# Mutating a minibinder against a Fur family nickel uptake regulator

The starting design, a 94-residue minibinder, lay against a Fur family nickel uptake regulator from Actinokineospora, using two helices and an acidic N-terminal loop. All structures and binding outcomes here were predicted, not measured.

Target sequence: MDTAHSLEDRRAHLRATLHERGMRMTPQRQLVLDALLVLEHATPEQVCAHVQRATPTVNITTIYRTLELLEGLALVRHTHLGHGAPTYSVHEHQHVHLVCHRCGHVVESPKAVMDQLCGTLRATHGFELDASHLALSGTCQTCSQETP

Starting design: QDDDDDDDDESDAEFLFRIFRRLLSRAERLADEDDDDDDERRRRRRRFRDTRYRFDYYERNFEHFMRERNISPDEKREIRRLFDRAKRLLRRLQ

This is the structural model for those sequences.
């Protein structure tokens, strides 16, 4: 199907998220985010190669600088898979995963449901909860309505 | 009015200076620490591994950074000096 419409919606969401955090969507930031949306998982070298096809003047140092900034804003994340080179992906979902431990069904809930918990932990313990890596376990409505 | 605080004004040279000064400083602190007990030793080893990982992450493309035309020869020379010092120190701590 046409991925261009999905890409535009994702782009708009990322722009809004940047603005909420007081940052501008500069051309370099847009180029890097667009590359990651298309590639889904990419090393800095792969991002650079993708960007350079359309904008040859962008260099690898600019890619590294931009990725560091976006990661610090939690708009992208990287993983280090053992012996492989680290890859980046867009961290665009503002959802937590609710996982039924009976049937395995996953519900995506808005991350905002965690806001009060995060605030309470900060206020009472000075603890900054990283909700972006949480999955919450429970029982879905279907399984709850079935006899044990 | 608040644009003066935007990281977008940082040049590629300024970025590389910041990165390698930070990594060198972390390596120097690790070299000066005394490990008095097992918990301090364990915490120091974790900080070493994190610093080494971050250094390797930038080292992967260091020679490409040094070929960029928008960084002056004098800037490249100083960045390489910081890189080499951090590399030698991290290797010794290994």
């Amino acid at each position: 199907m046409d991925t261009a419409h999905s890409l535009e919606d994702r782009r708009a969401h990322l722009r809004a998220t940047l603005h909420e955090r007081g940052m501008r969507m500069t051309p370099q930031r847009q180029l890097v985010l667009d590359a990651l949306l298309v590639l889904e998982h990419a090393t800095p070298e792969q991002v650079c190669a993708h960007v350079q096809r359309a904008t040859p003047t962008v260099n690898i140092t600019t890619i590294y600088r931009t990725l560091e900034l976006l990661e610090g804003l939690a708009l992208v994340r990287h993983t280090h898979l053992g012996h492989g080179a680290p890859t980046y992906s867009v961290h665009e979902h503002q959802h937590v995963h609710l996982v039924c431990h009976r049937c395995g069904h996953v519900v995506e809930s808005p991350k905002a449901v965690m806001d009060q918990l995060c605030g309470t932990l900060r206020a009472t313990h000075g603890f900054e909860l990283d909700a972006s890596h949480l999955a919450l376990s429970g029982t879905c409505q279907t399984c709850s309505q079935e006899t044990p | 009015q608040d644009d003066d605080d935007d990281d977008d004004d940082e040049s590629d040279a300024e970025f590389l200076f910041r990165i390698f000064r930070r990594l060198l400083s972390r390596a120097e602190r690790l070299a000066d620490e005394d490990d008095d007990d097992d918990d301090e030793r364990r915490r120091r080893r974790r900080r070493f591994r994190d610093t080494r990982y971050r250094f390797d992450y930038y080292e992967r493309n260091f020679e490409h950074f040094m070929r960029e035309r928008n960084i002056s020869p004098d800037e490249k020379r100083e960045i390489r000096r910081l890189f080499d010092r951090a590399k030698r120190l991290l290797r010794r701590l290994q």

Binder Phe15, on helix 1, and Tyr57, Tyr58 and Phe65, on helix 2, packed around target Tyr64. The acidic loop reached target Arg24, Arg29 and Arg65. Each variant was built on the best design so far, initially this one, and its mutations were carried forward only if it improved on that design.

## 1. Asn61Phe/Phe65Lys

In helix 2, Asn61 hydrogen-bonded to target Glu45 and Tyr64, while Phe65 packed against target Ile60, Thr61 and Tyr64. Predicted affinity was severely compromised. No reliable pose emerged, possibly because hydrogen bonds were removed and a charge entered a largely nonpolar contact.

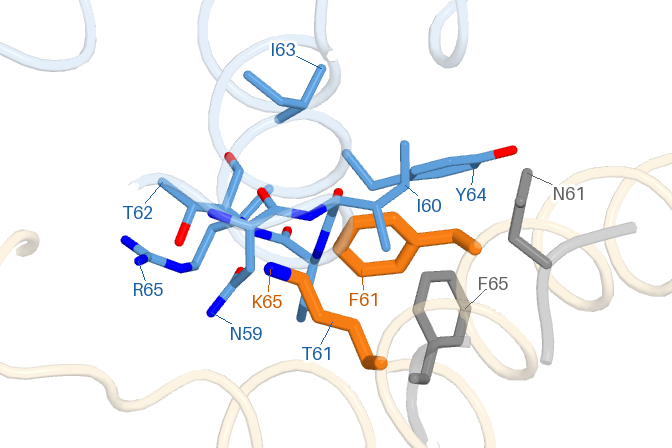
Asn61Phe/Phe65Lys overlaid on the earlier pose near target Ile60, Thr61 and Tyr64, with old side chains gray, new ones orange and target residues blue. In every panel, a dashed line is a polar contact in that particular model; the text goes by what most predictions agree on, which may be fewer bonds.

## 2. Phe15Ala/Glu68Ala

Phe15 rested on target Tyr64, Arg65 and Glu68, and the binder's own Glu68, in a loop, hydrogen-bonded to target Asn59 and Thr61. With two alanines in place, modelled engagement was far worse. The pose was uncertain. Alanine offers neither broad packing nor side-chain hydrogen bonds, so either loss could have mattered.

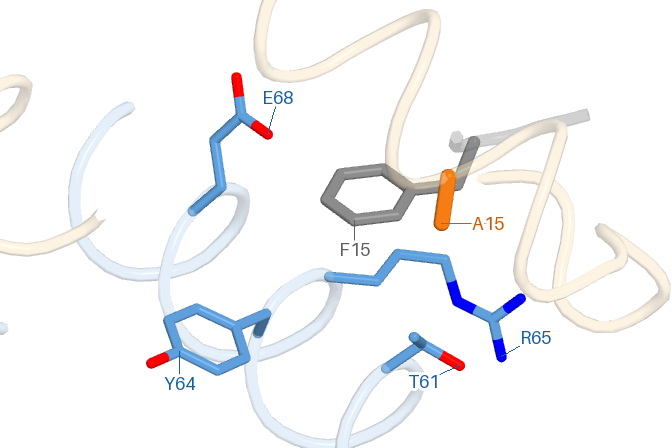
Phe15Ala with target Thr61, Tyr64, Arg65 and Glu68.

## 3. Asp6Gln/Glu68Phe

Loop residue Asp6 formed salt bridges with target Arg24 and Arg29, and binder Glu68 bonded to target Asn59 and Thr61. Benchmarked against the starting design, this variant ranked far lower for predicted binding. Gln6 made no lasting contact. Phe68 packed on target Thr61 without hydrogen bonding and may have crowded binder Leu16 and Phe65, which both lost that threonine.

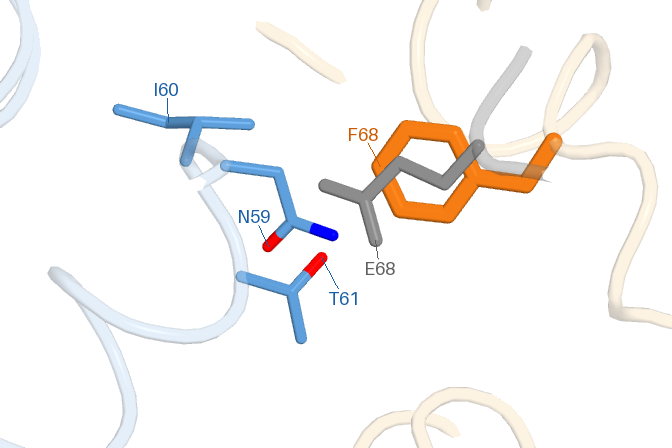
Glu68Phe with target Asn59, Ile60 and Thr61.

## 4. Tyr53Glu/Arg54Ile/His64Arg

Along helix 2, Tyr53 packed on target His80, Arg54 had no stable partner, and His64 grazed target Ile60. The models suggested much weaker binding. No dependable pose was found, and the sparse original contacts did not explain why.

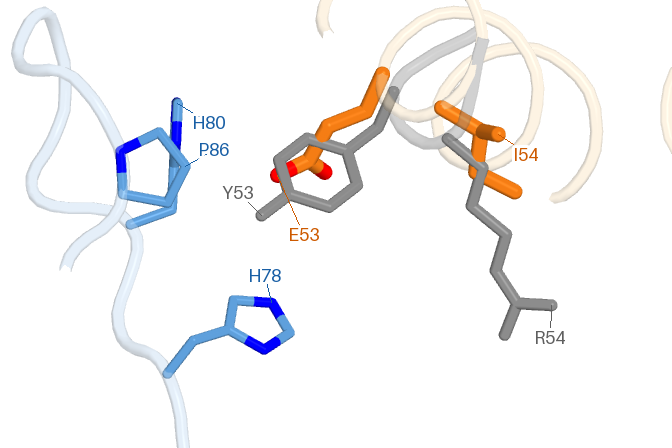
Tyr53Glu/Arg54Ile overlaid on the earlier pose near target His78, His80 and Pro86.

## 5. Asp8Glu/Tyr57His

Asp8, in the acidic loop, paired with target Arg24. Tyr57 packed among target Pro44, Tyr64, Pro86 and Tyr88, hydrogen-bonding to both tyrosines. Predicted affinity was essentially unaltered. Glu8 kept the salt bridge and reached target Thr26. His57 lost Pro86 but retained the hydrogen bonds, suggesting that a smaller polar residue sufficed.

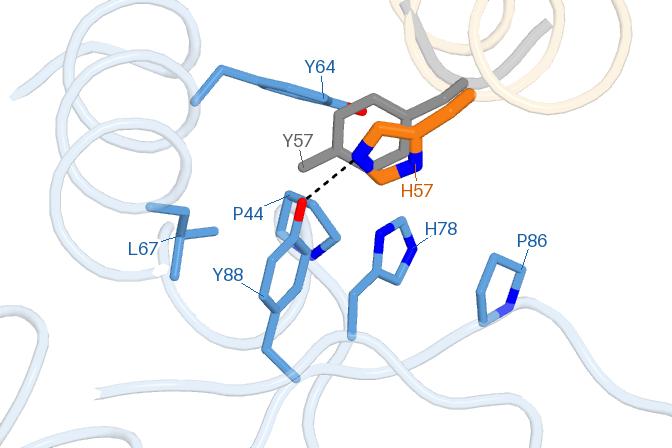
Tyr57His with target Pro44, Tyr64, Pro86 and Tyr88.

## 6. Arg60Lys/Phe65Leu

Arg60, in helix 2, only brushed target Glu45, Tyr64 and Pro86, whereas Phe65 covered target Ile60, Thr61 and Tyr64. With these conservative mutations, the target was engaged far less well in the prediction. Lys60 grazed target Ala85, Leu65 missed target Ile60, and binder Tyr57 lost its backbone hydrogen bond to target Tyr64. Leucine may have been too small for this patch, although the lysine could have contributed.

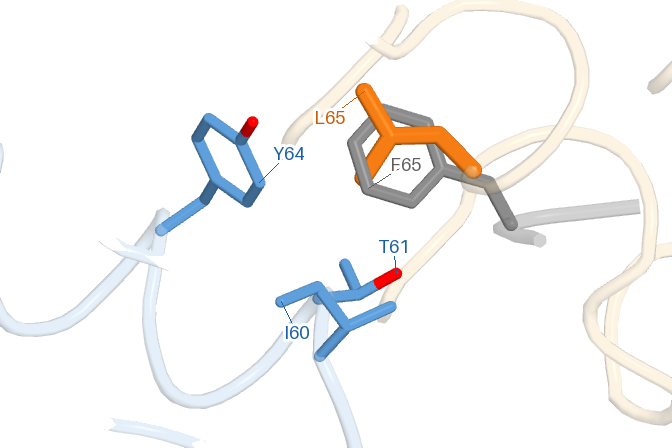
Phe65Leu with target Ile60, Thr61 and Tyr64.

## 7. Asp7Leu/Glu68Gln

Loop residue Asp7 lay against target Leu69, and binder Glu68 bonded to target Asn59 and Thr61. Against the starting design, the variant ranked lower for computed binding. Leu7 preserved its packing, but Gln68 held only Asn59, making the lost Thr61 bonds a plausible cause.

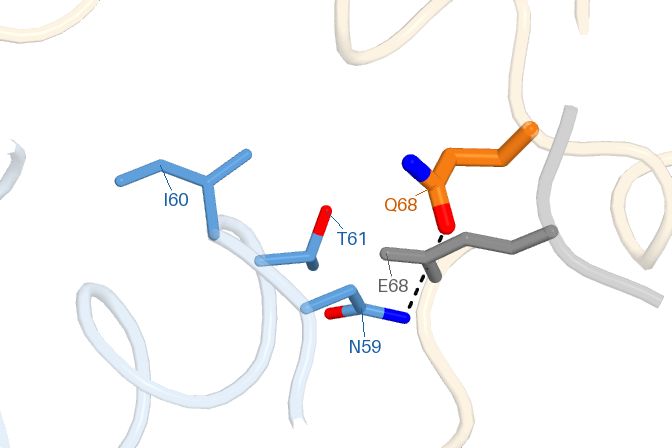
Glu68Gln with target Asn59, Ile60 and Thr61.

## 8. Asp3Trp/Asp12Trp/His64Tyr

Binder Asp3 and His64 lightly touched target Arg24 and Ile60, respectively. Asp12, in helix 1, packed on target Thr61 and paired with Arg65. The variant appeared, by prediction, to bind about as strongly as the starting design. Its pose differed, however: Trp12 met target Met25, Thr26, Pro27 and Gln30, binder Tyr64 met target Arg11 and Gln30, and Trp3 had no stable partner. The result therefore did not show that the original site tolerated these large rings.

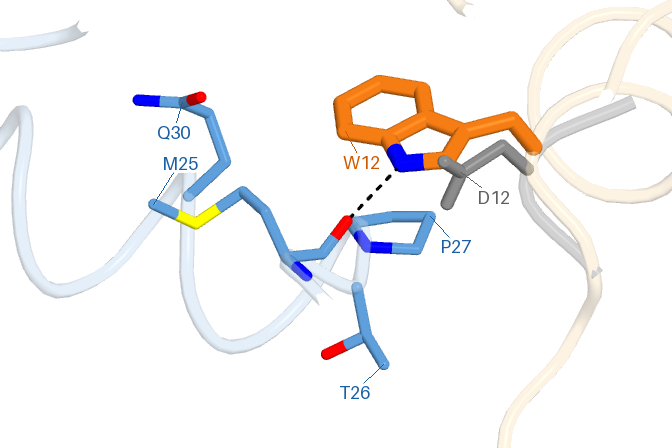
Asp12Trp with target Met25, Thr26, Pro27 and Gln30, the earlier binder overlaid on the new pose.

## 9. Asp12Phe/Phe65Lys/Glu68Gln

Binder Asp12, Phe65 and Glu68 all touched target Thr61, and Asp12 also paired with target Arg65. Computed affinity fell sharply. The binder could not be placed reliably, perhaps because a salt bridge, aromatic packing and hydrogen bonding were disturbed together.

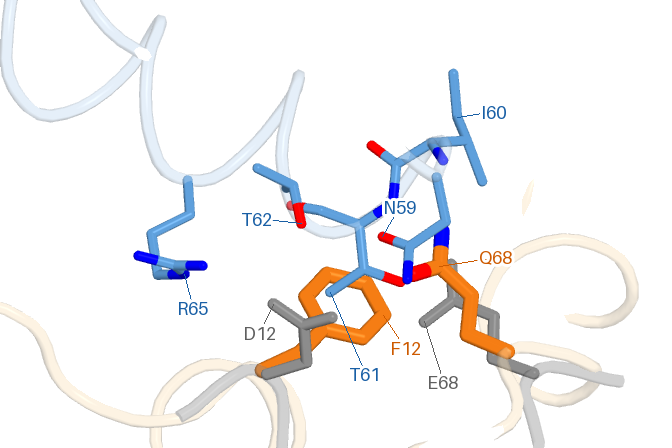
Asp12Phe/Glu68Gln overlaid on the earlier pose near target Asn59, Thr61 and Arg65.

## 10. Ser11Pro/Glu68Ala

Ser11, just before helix 1, skimmed target Arg65, while binder Glu68 bonded to target Asn59 and Thr61. With these mutations in place, predicted engagement was much poorer. No clear pose resulted. Alanine again removed the hydrogen-bonding side chain, and proline may have constrained the loop.

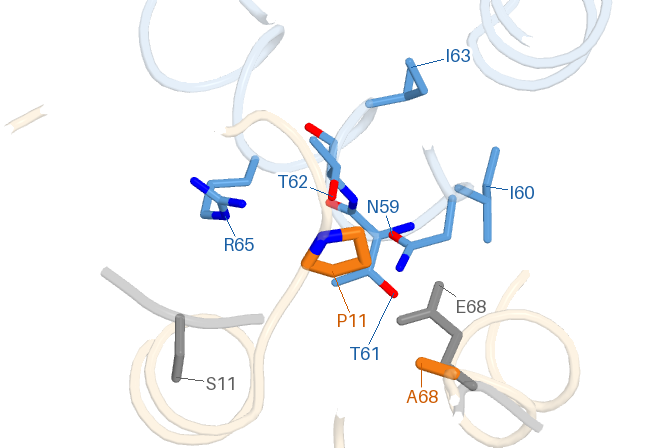
Ser11Pro/Glu68Ala overlaid on the earlier pose near target Asn59, Thr61 and Arg65.

## 11. Asp3Glu/Arg60Glu/Glu68Ser

Binder Asp3 lay near target Arg24, Arg60 near target Glu45, and binder Glu68 against target Asn59 and Thr61. The variant ranked well below the starting design for predicted binding. Neither Glu3 nor Ser68 held a contact. Serine was probably too short, and Glu60 brought a potentially repulsive charge beside target Glu45.

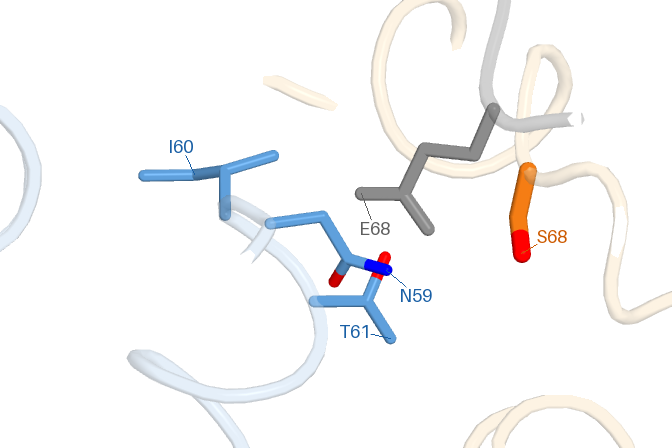
Glu68Ser with target Asn59, Ile60 and Thr61.

## 12. Phe15Asp/Tyr53Trp/Arg60Met

Binder Phe15 packed on target Tyr64, Arg65 and Glu68, Tyr53 touched target His80, and Arg60 was peripheral. The variant was expected to bind far less strongly. Its placement was unresolved. Replacing a ring with an acid beside target Glu68 was a likely, though not isolated, cause.

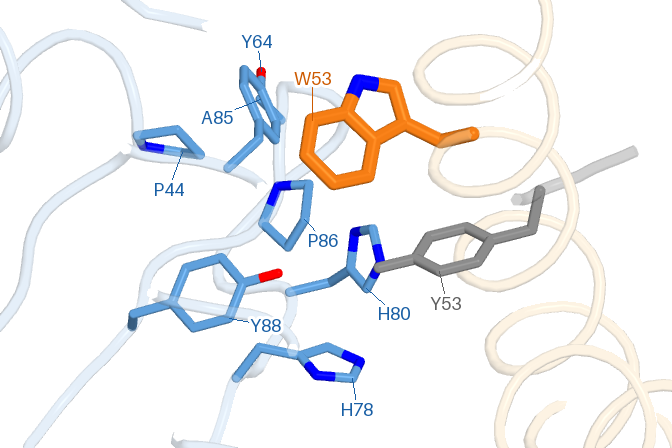
Tyr53Trp with target His78, His80, Pro86 and Tyr88.

## 13. Glu10Pro/Leu16Val

Loop residue Glu10 packed on target Arg65 and made a backbone hydrogen bond to it, while Leu16, in helix 1, touched target Thr61. Modelled affinity was heavily compromised. No trustworthy pose remained. Proline may have distorted the loop, and valine is shorter and less suited to helices than leucine.

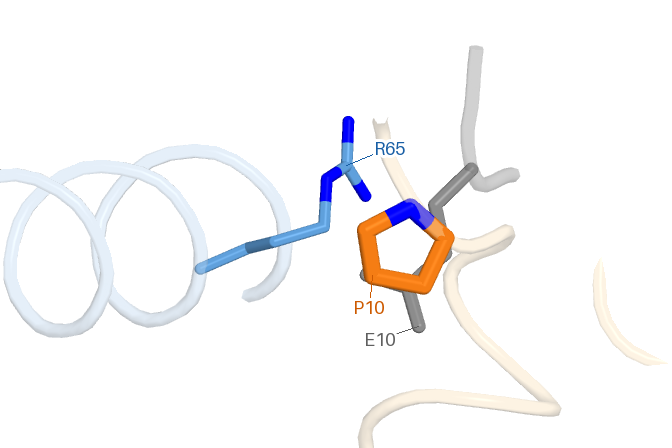
Glu10Pro with target Arg65.

## 14. Arg18Met/Arg22Lys

Both helix 1 arginines formed salt bridges with target Glu68. After mutation, predicted engagement was about as good as the starting design's. Neither new residue kept a contact, but binder Arg54 and Tyr58 took up target Glu68, apparently compensating.

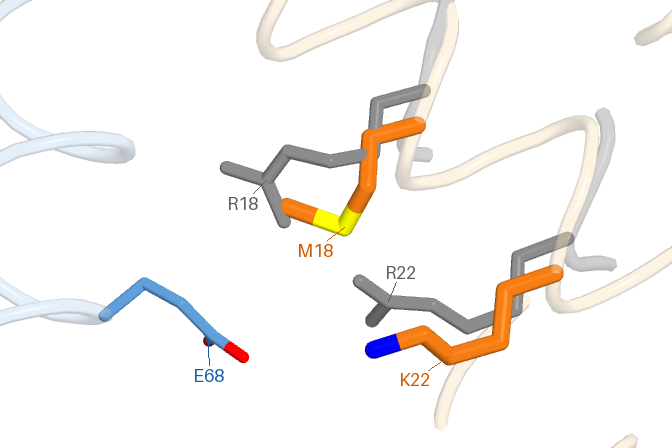
Arg18Met/Arg22Lys with target Glu68.

## 15. Tyr53Gln/Tyr57Asn

Binder Tyr53 rested on target His80, and Tyr57 sat among target Pro44, Tyr64, Pro86 and Tyr88. Benchmarked against the starting design, the variant ranked higher for predicted binding and became the best design so far. Gln53 added a hydrogen bond to His80, while Asn57 kept the bonds to both target tyrosines. Binder Ile19 and Arg54 also reached target Glu68. Smaller polar side chains may have let the helices settle better, though the two mutations were not separated.

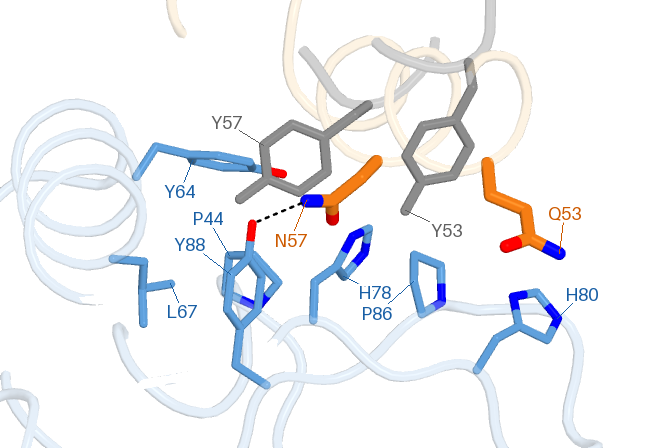
Tyr53Gln/Tyr57Asn with target Tyr64, His80, Pro86 and Tyr88.

## 16. Asp8Ile/Arg18Ala

In the updated design, Asp8 packed on target Arg29 and paired with Arg65, while Arg18 only grazed target Glu68. Binding seemed, in the prediction, about as strong as for the best design so far. Neither replacement held a contact, but binder Asp7 paired with target Arg29, suggesting that the loop's acids could cover for one another.

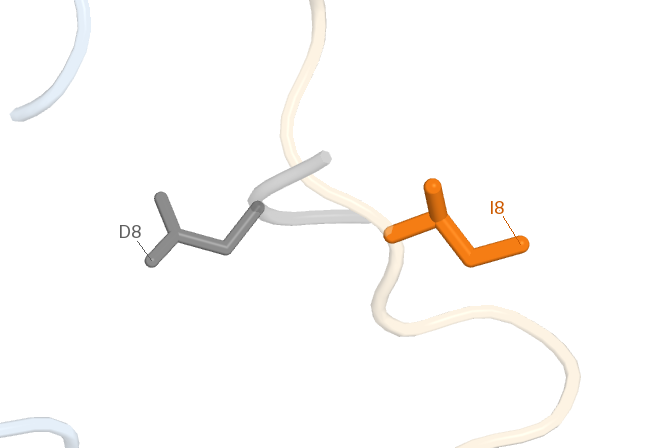
Asp8Ile, with the earlier binder overlaid on the new pose and no target residue near enough to draw.

## 17. Asp8Glu/His64Arg/Glu68Asn

Binder Asp8 met target Arg29 and Arg65, His64 packed on target Ile60, and binder Glu68 bonded to target Asn59 and Thr61. Predicted affinity improved, and these mutations were carried forward. Glu8 reached target Arg24 and Thr26, Arg64 stayed on Ile60, and Asn68 kept a hydrogen bond to Thr61, unlike the earlier replacements there. That bond may have made asparagine tolerable, but the gain could not be assigned to one mutation.

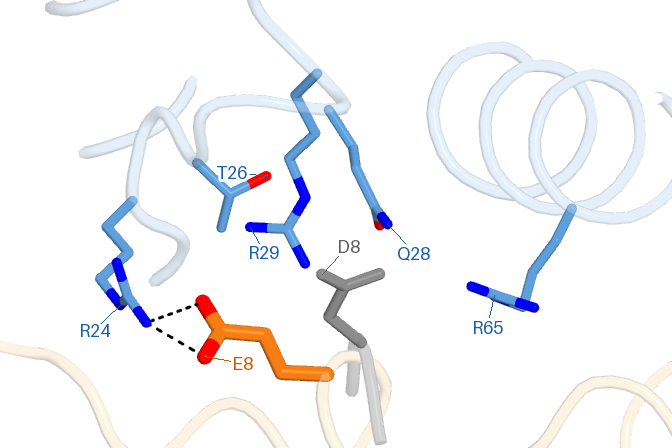
Asp8Glu with target Arg24, Thr26, Arg29 and Arg65.

## 18. Glu10Gln/Phe15Glu

Binder Glu10 now only brushed target Arg65, while Phe15 still packed on target Tyr64, Arg65 and Glu68. With these mutations, modelled engagement was far worse than for the best design so far. No convincing pose emerged, as with every variant lacking Phe15, pointing to the lost ring as the likelier cause.

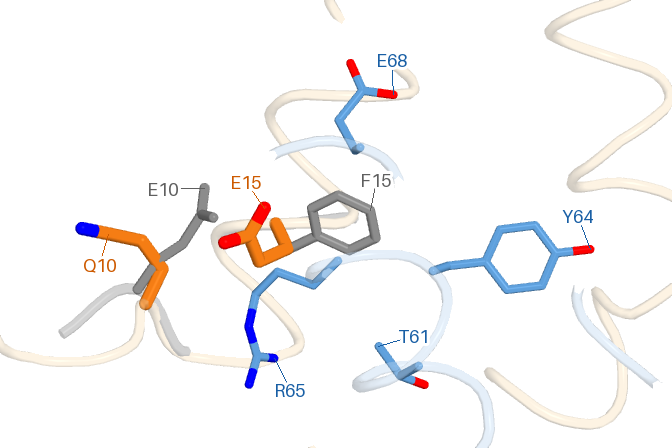
Glu10Gln/Phe15Glu overlaid on the earlier pose near target Tyr64, Arg65 and Glu68.

## What the predictions favor

Variant 17 was best overall, carrying Asp8Glu/Tyr53Gln/Tyr57Asn/His64Arg/Glu68Asn. Its interface was confidently modelled, and its predicted binding exceeded that of the starting design.

Final design: QDDDDDDEDESDAEFLFRIFRRLLSRAERLADEDDDDDDERRRRRRRFRDTRQRFDNYERNFERFMRNRNISPDEKREIRRLFDRAKRLLRRLQ

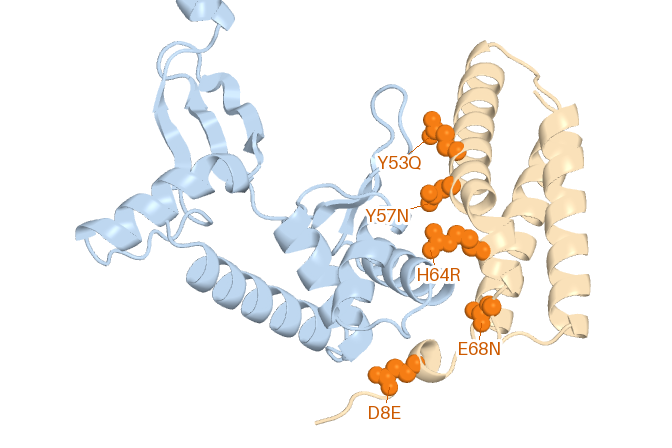
The final complex, with the target pale blue, the binder pale orange and side chains differing from the start as orange spheres.

The predictions favored phenylalanine at binder positions 15 and 65, packed on the target helix bearing Ile60, Thr61, Tyr64 and Arg65. Position 68 appeared to need a hydrogen bond to target Thr61, supplied by glutamate or asparagine. Asparagine at 57 and glutamine at 53 together suited the area around target Tyr88 and His80. The best design also retained Asp12 against target Arg65, Leu16 against target Thr61, and Asn61 bonded to target Glu45 and Tyr64. Binder acids faced target Arg24 and Arg29, and binder arginines faced target Glu45 and Glu68, while positions 8 and 18 tolerated change.

Since mutations were always combined, these preferences remain inferences. The models argued against small or charged replacements for either phenylalanine, losing the position 68 bond to target Thr61, placing an acid beside target Glu45, and introducing proline just before helix 1.